The target is a protein of the NAD-dependent epimerase/dehydratase family from Pseudomonadota, or possibly one domain of it. Its site comprises an exposed strand and the surrounding loops and helices, where a 93-residue minibinder sits.

Target sequence: MAVELTFLSRPRIAFVTGATGLLGNNLVRELRAGGWQVRGLVRSLEKGREQFPDGKVEIIKGDMLHVSDFEAALQGVDTVFHTAACFRDAYKGGKHWKELYAVNVDGTRTLLDHARRQGVQRFVHTSSIAVLHGSSGQLIDETMLRAEKDADDYYRSKILSDQVVLSFLDENPDFWATLVLPGWMHGPGDIGPTSAGQTFLDVANGRLPGIPPRVVLYCGCP

Starting binder: MSRPEKMIKEGEEFAKENNLSIKSERTKDDDDDDDIEELPIEIRNKDGKLVFALKMRENKKKNGTIVRTIEIFGGDDDDDYQVLVIIERRPRS

Predicted complex (target, then binder):
């Protein structure tokens, strides 16, 4: 029991896809504060350097369309935090399904394959509560994925991405993965859960996110 | 001490330190296939108004999947609602 507390090892290495995105950059900050060594996948070295100017995040250039190009950066990684996704492009019109599928579905499968091959200890997949269906009071579980016909193309790609992860786990029962499905509602007062980055860090450390320090701020006490 | 009991005690300590009150009621589901535990928590200010409500649920499925749900309810009738679901599968042995 006490042995693990006294046995110091090298910092765990986190590989964060989508490192310059809203979720990804927040997660990188939390991981660094938590003592992790961080490798951030970015599509633009310039944007990566602007986002992380102190040089303490290892910037890996690549994208989810070409996972093999950055496979070597997965060597020695403890945990992959997969936050990269092709987002809905509502203002461009036209067909975007091929890109959504290639990035969100094929990219996720390929990343899982490479992570397993490189000996990654854990894979944390970013999803959304919007990929599930159910009524108030229903017990939610992994079988409640929405039918892909009932979702717009972005959420359809996320549903399929989740199915890829779950199928991968069935095929690889010795692989450790966690799907995080945030349901961040935009209500007044912002009583949301722990920050997105802290939520993912809690998951990596085996903790439940649950003690809401923000209760004091919300109660409005003088 | 079980996880729900530990969380109740931690919440009570937080509420005491912050002049809040907490009420909780642990439940167990009677399903014979899954292990389901729920922990509803209500947090009220010194005027008795509901500030915050949590419902934490853990469902340990027979196939080894663990599903955790954290539901957060705003304190007004307008019901701001947030939910976080975590689906996890750990390596066997």

All structures and binding changes here are computed predictions, not observations. Each mutant is compared with the reference, the best binder so far.

## Positions 52 and 88

Is F52Y/E88D likely to hurt the interaction? No, predicted binding stays about the same. The shorter D88 keeps the salt bridge to target R122 and the hydrogen bonds to W176 and T178, suggesting that either acid can serve. Binder residue 52 trades target V215 for P212.

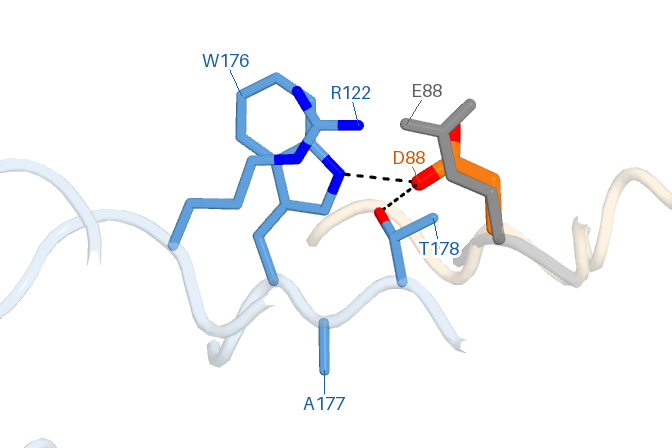
E88D near target R122, W176 and T178, with the old side chain gray, the new one orange and target residues blue. The close-ups each come from a single predicted structure, whose polar contacts are dashed; the text goes by what most predictions agree on, which may be fewer bonds.

## Positions 67 and 74

If the reference acquires V67Y/G74M, which way does binding move? Sharply downward in the prediction, with no reliable placement of the binder. V67 rests against target D141, while G74 has no lasting contact. Tyrosine could crowd the interface, or methionine could restrict a flexible loop.

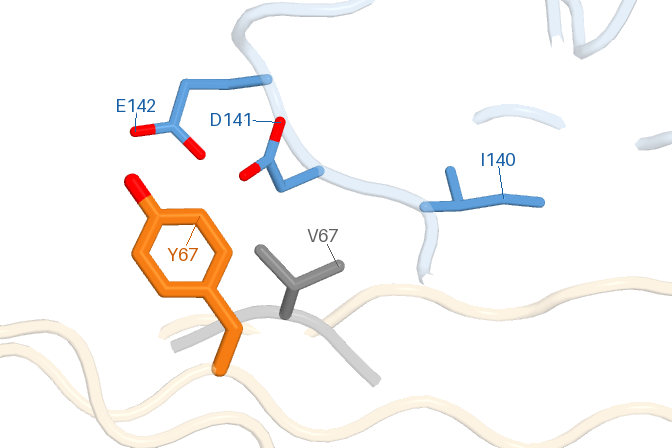
V67Y, overlaid on the earlier pose, near target I140, D141 and E142.

## Positions 43 and 85

Does I43Q/V85W enhance binding? No, modelled binding falls steeply and the pose becomes uncertain. Binder V85 lies against target I129 and I140 and pairs its backbone with L181, so tryptophan may be too bulky. I43 only grazes the target, but a polar replacement could also unsettle the binder's fold.

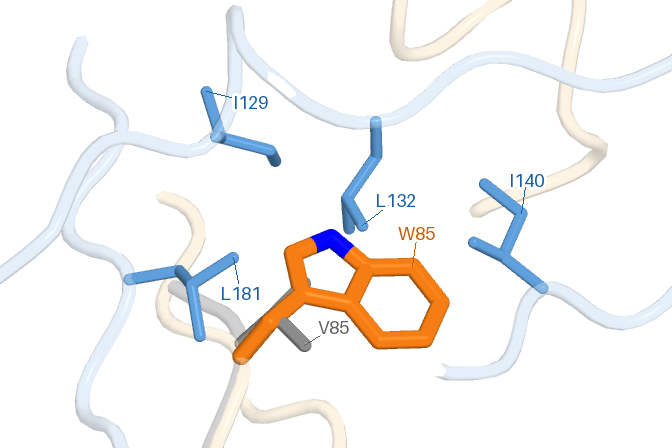
V85W among target I129, L132, I140 and L181.

## Positions 7 and 52

Would M7L/F52I weaken the interaction? No, it is predicted to hold level, though the pose shifts. Binder residue 7 brushes target P209 instead of L208, and I52 only skims I211 and V215, where phenylalanine sat against V215. The ring seems dispensable at this stage.

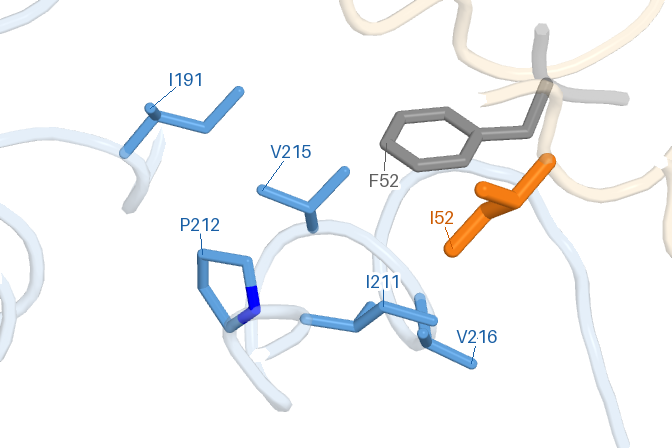
F52I near target I211, P212 and V215.

## Positions 52 and 85

Suppose the reference takes F52Y/V85L: where does binding go? Probably nowhere, according to the model. L85 keeps target I129 and the backbone bond to L181, and reaches D141 and E142 in place of I140, so a slightly larger aliphatic residue appears to fit. In the shifted pose, Y52 has no stable partner.

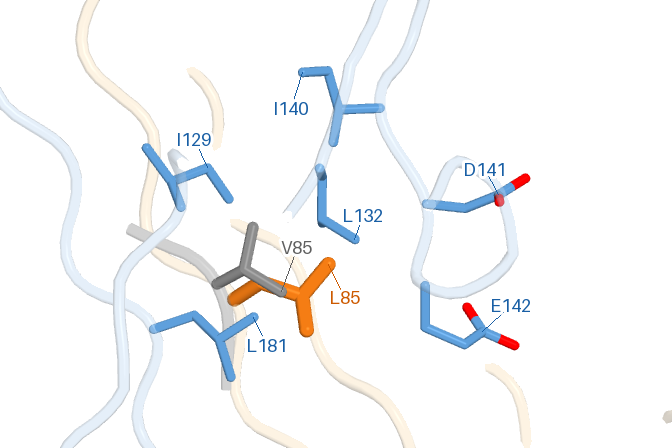
V85L among target I129, D141, E142 and L181.

## Positions 57 and 87

Does R57F/I87A improve binding? No, the prediction is far worse, and the binder cannot be placed with certainty. In the reference, R57 leans on target L139, and I87 covers E142, L179 and L181. Alanine would strip away most of that cover, although R57F may share the blame.

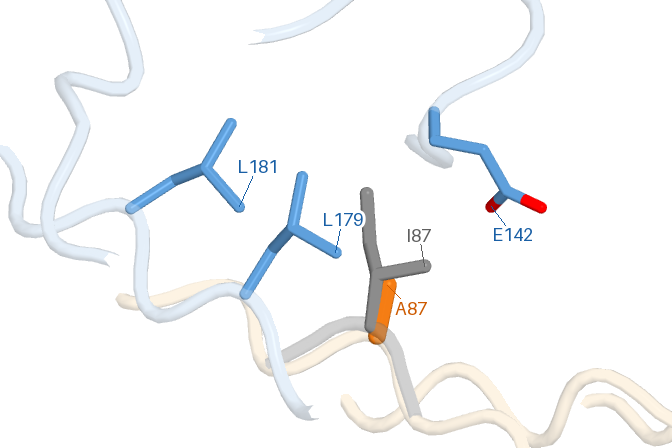
I87A beside target E142, L179 and L181.

## Positions 85 and 88

Could V85I/E88K harm the interaction? Yes, a large loss is predicted, with no trustworthy pose. Lysine replaces the acidic partner of target R122 with a like charge, a plausible cause. V85I adds just one carbon beside target I129 and I140, but its effect is not isolated.

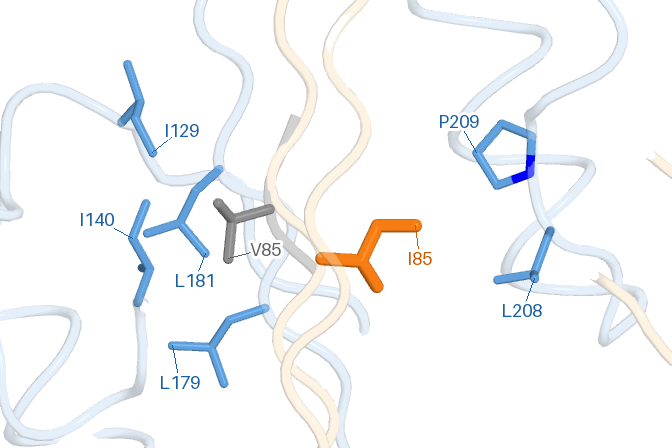
V85I, overlaid on the earlier pose, near target I129, I140 and L181.

## Positions 68 and 88

Which direction would R68I/E88N take binding? Far downward in the model, leaving the pose unresolved. Asparagine is about the size of the tolerated aspartate but cannot form a salt bridge with target R122, which hints that charge matters. Replacing binder R68, which lies against target L208, may contribute too.

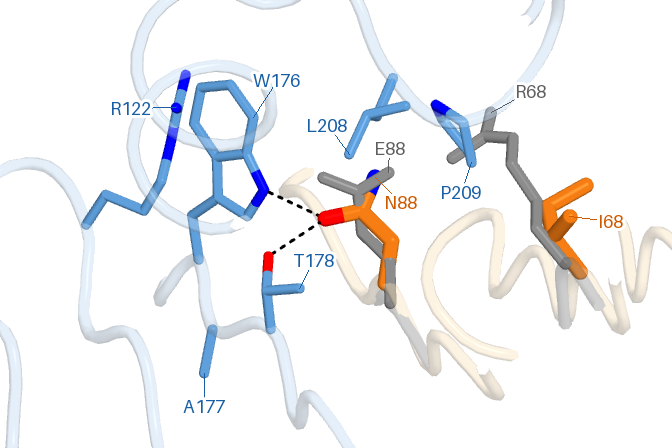
R68I/E88N with target R122, W176, T178 and L208.

## Positions 40 and 52

Does P40D/F52Y enhance binding? Yes, predicted binding improves, and this mutant becomes the reference. The pose shifts, and Y52 leaves target V215 to lie along L208 through I211, hydrogen bonding to the backbone of P209. Binder R3 and K6 also gain target V203 and G206, respectively.

Residue 40 has no steady contact before or after. Since F52Y brings no gain in the earlier pairings, removing the proline may help the binder settle where tyrosine is useful.

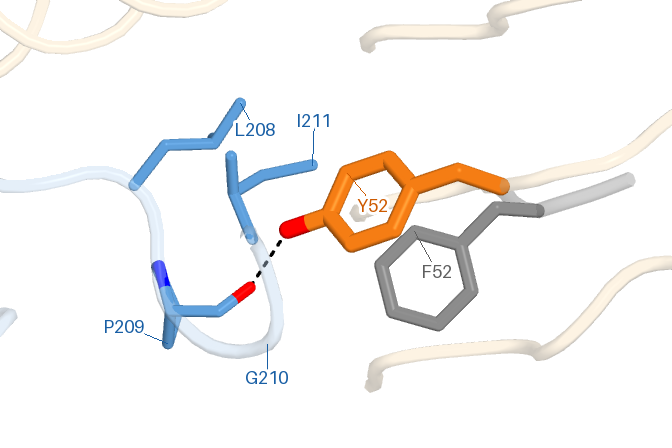
F52Y against target L208, P209, G210 and I211, with the old binder overlaid on the new pose.

## Positions 79 and 87

Is D79K/I87V likely to cost binding? No, the computed result is much the same. V87 loses target L181 but keeps E142 and L179, including the backbone bond, so a smaller branched residue seems sufficient. Binder residue 79 only skims the surface near target G187 with either charge.

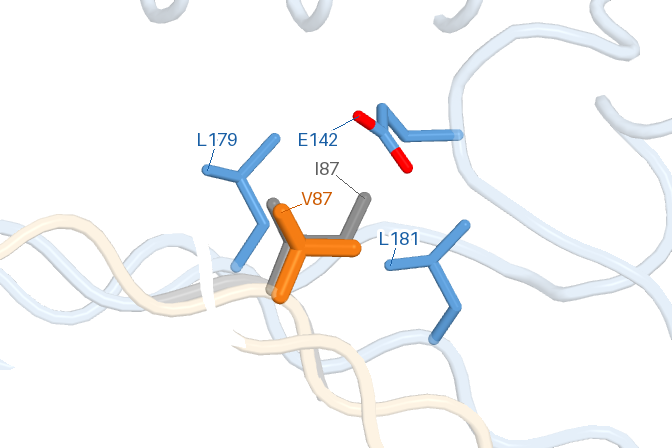
I87V beside target E142, L179 and L181.

## Positions 38 and 69

If the reference gains E38K/T69I, how does binding respond? It rises in the prediction, and both substitutions carry forward. T69 touches target L139 and I140 and hydrogen bonds to the I140 backbone; I69 keeps only the side-chain packing against I140. A nonpolar partner may suit that isoleucine better, though the charge reversal at binder position 38, out of steady contact, could also help.

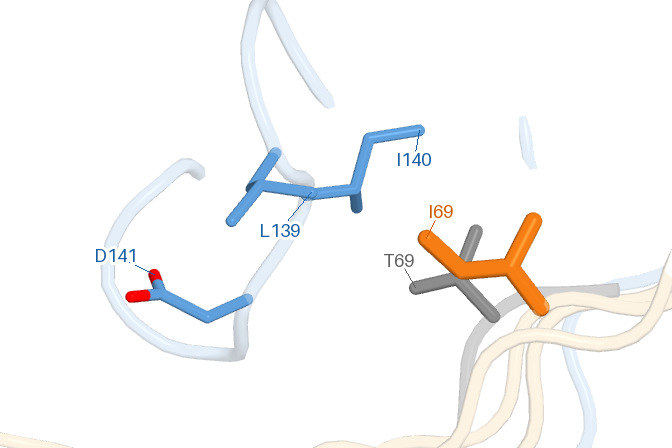
T69I near target L139, I140 and D141.

## Positions 86 and 88

Does I86E/E88Q strengthen binding? No, it is predicted to weaken it. Q88 rests on target T178, without the salt bridge to R122 or the hydrogen bond to W176. Binder residue 86 still meets target F200, but now sets a charge against a nonpolar ring. Either could be costly.

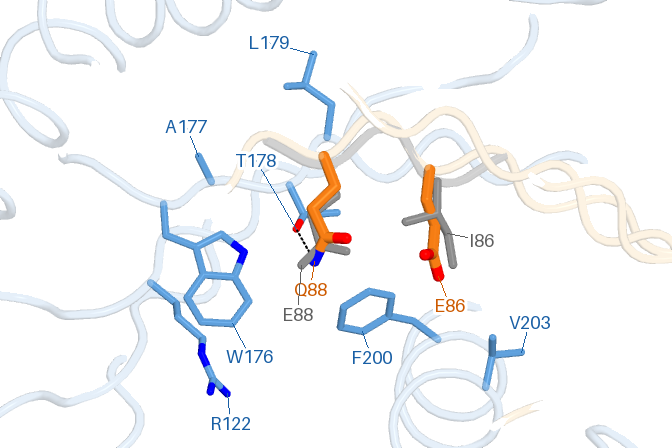
I86E/E88Q with target R122, W176, T178 and F200.

## Positions 11 and 79

Would G11A/D79P hurt the interaction? No, little change is expected. Alanine's methyl group firms up a glancing contact with target L208, while P79 gives up the aspartate's contact with target H186. The effects may be small or may cancel.

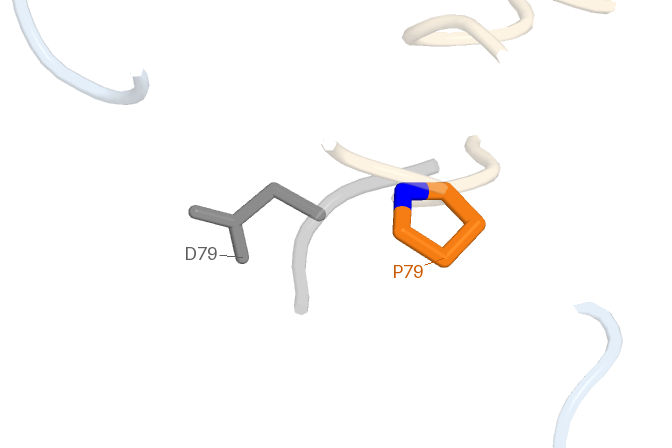
D79P, with the old binder overlaid on the new pose and no target residue close enough to draw.

## Positions 7 and 88

Where would M7I/E88D move binding? It stays about flat in the model. I7 keeps target G206 and L208 but loses V203 and R207. D88 again holds the salt bridge with target R122 and hydrogen bonds to W176 and T178, supporting the idea that charge matters more than length.

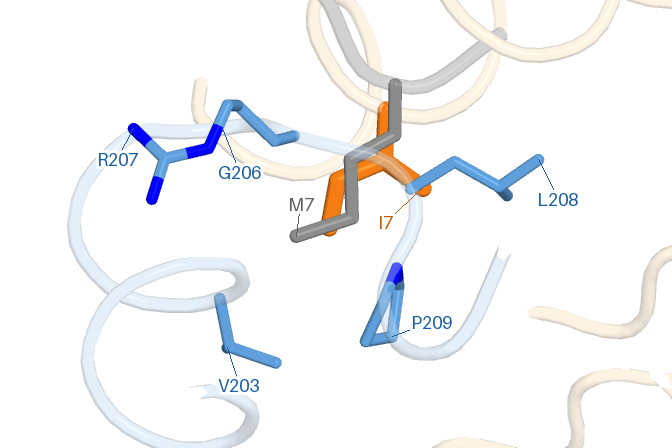
M7I near target V203, G206, R207 and L208.

## Positions 17 and 75

Does E17D/G75Y enhance binding? No, predicted binding declines. D17 loses the salt bridge to target R214, perhaps for lack of reach, and the binder's first helix lets go of target V203 as the pose shifts. Residue 75 has no steady contact either way, but losing glycine could alter its binder loop.

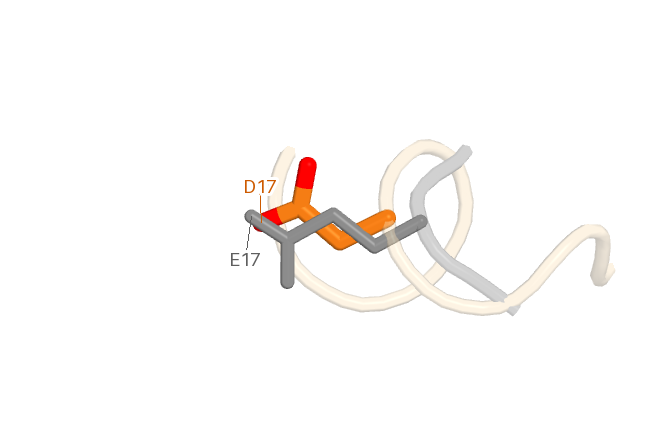
E17D, with the old binder overlaid on the new pose and no target residue close enough to draw.

## Positions 10 and 52

Is E10R/Y52L likely to damage the interaction? Yes, the model ranks it worse. E10 lies against target R207 and hydrogen bonds to the L208 backbone, whereas R10 puts a like charge beside R207. L52 contacts target I211 and V215 in a shifted pose, lacking tyrosine's hydrogen bond to P209. Both plausibly loosen the hold on this loop.

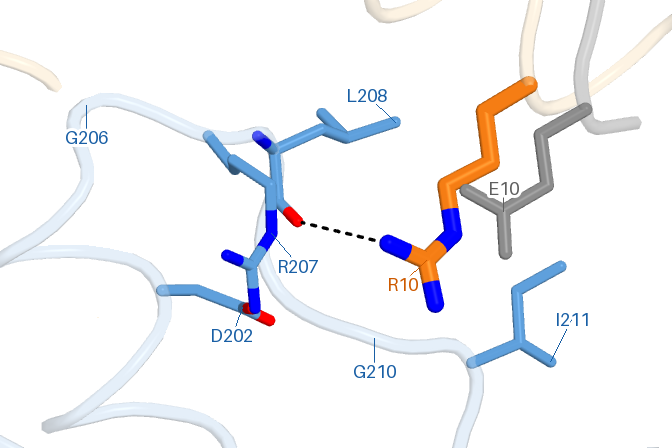
E10R near target G206, R207 and L208.

## Positions 68 and 92

If the reference acquires R68N/R92K, which way does binding go? Upward in the prediction, making this the new reference. N68 loses a faint contact with target V203, and K92 merely brushes target P173, where R92 formed a backbone hydrogen bond. These losses do not explain the gain. Elsewhere, binder K6 bonds to the target N205 backbone, Y52 settles against P209, and L84 reaches V203, though R3 and M7 lose V203.

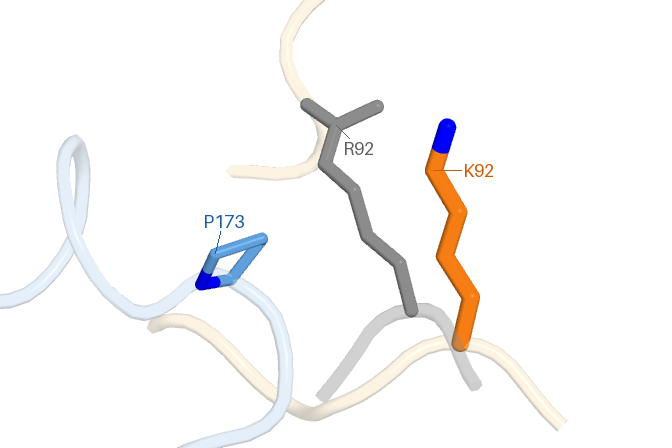
R92K beside target P173.

## The resulting binder

The best design carries E38K/P40D/F52Y/R68N/T69I/R92K. It is predicted to bind far better than the start, with a confidently modelled interface.

Final binder: MSRPEKMIKEGEEFAKENNLSIKSERTKDDDDDDDIEKLDIEIRNKDGKLVYALKMRENKKKNGTIVNIIEIFGGDDDDDYQVLVIIERRPKS

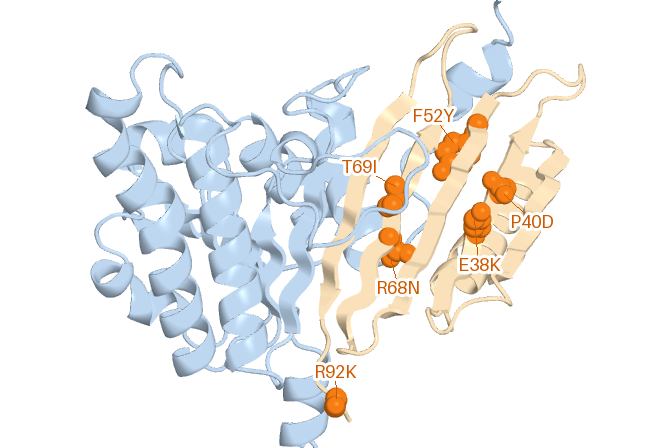
The final complex, with the target pale blue, the binder pale orange and side chains that differ from the start as orange spheres.

## What this target wants

The predictions favor a binder strand whose residues 83, 85, 87 and 89 pair through their backbones with target G183, L181, L179 and A177. Medium aliphatic side chains suit it: valine or leucine at 85, near target I129, and isoleucine or valine at 87, over L179. Binder L84 and I86 cover target V203. Position 88 favors glutamate or aspartate opposite target R122, while binder R89 pairs with target D170.

Along the target loop from R207 to I211, the favored design presents E10 and Y52, both hydrogen bonding to the backbone. On the other flank, binder I69 meets target I140, and K61 pairs with D141 and E142.

The predictions argue against losing the acid at 88, placing arginine at 10 or a charge at 86, shortening E17, shrinking 87 to alanine, and putting large aromatics at 67 or 85. Each comes from a paired substitution, so these cautions are inferences, best supported at position 88.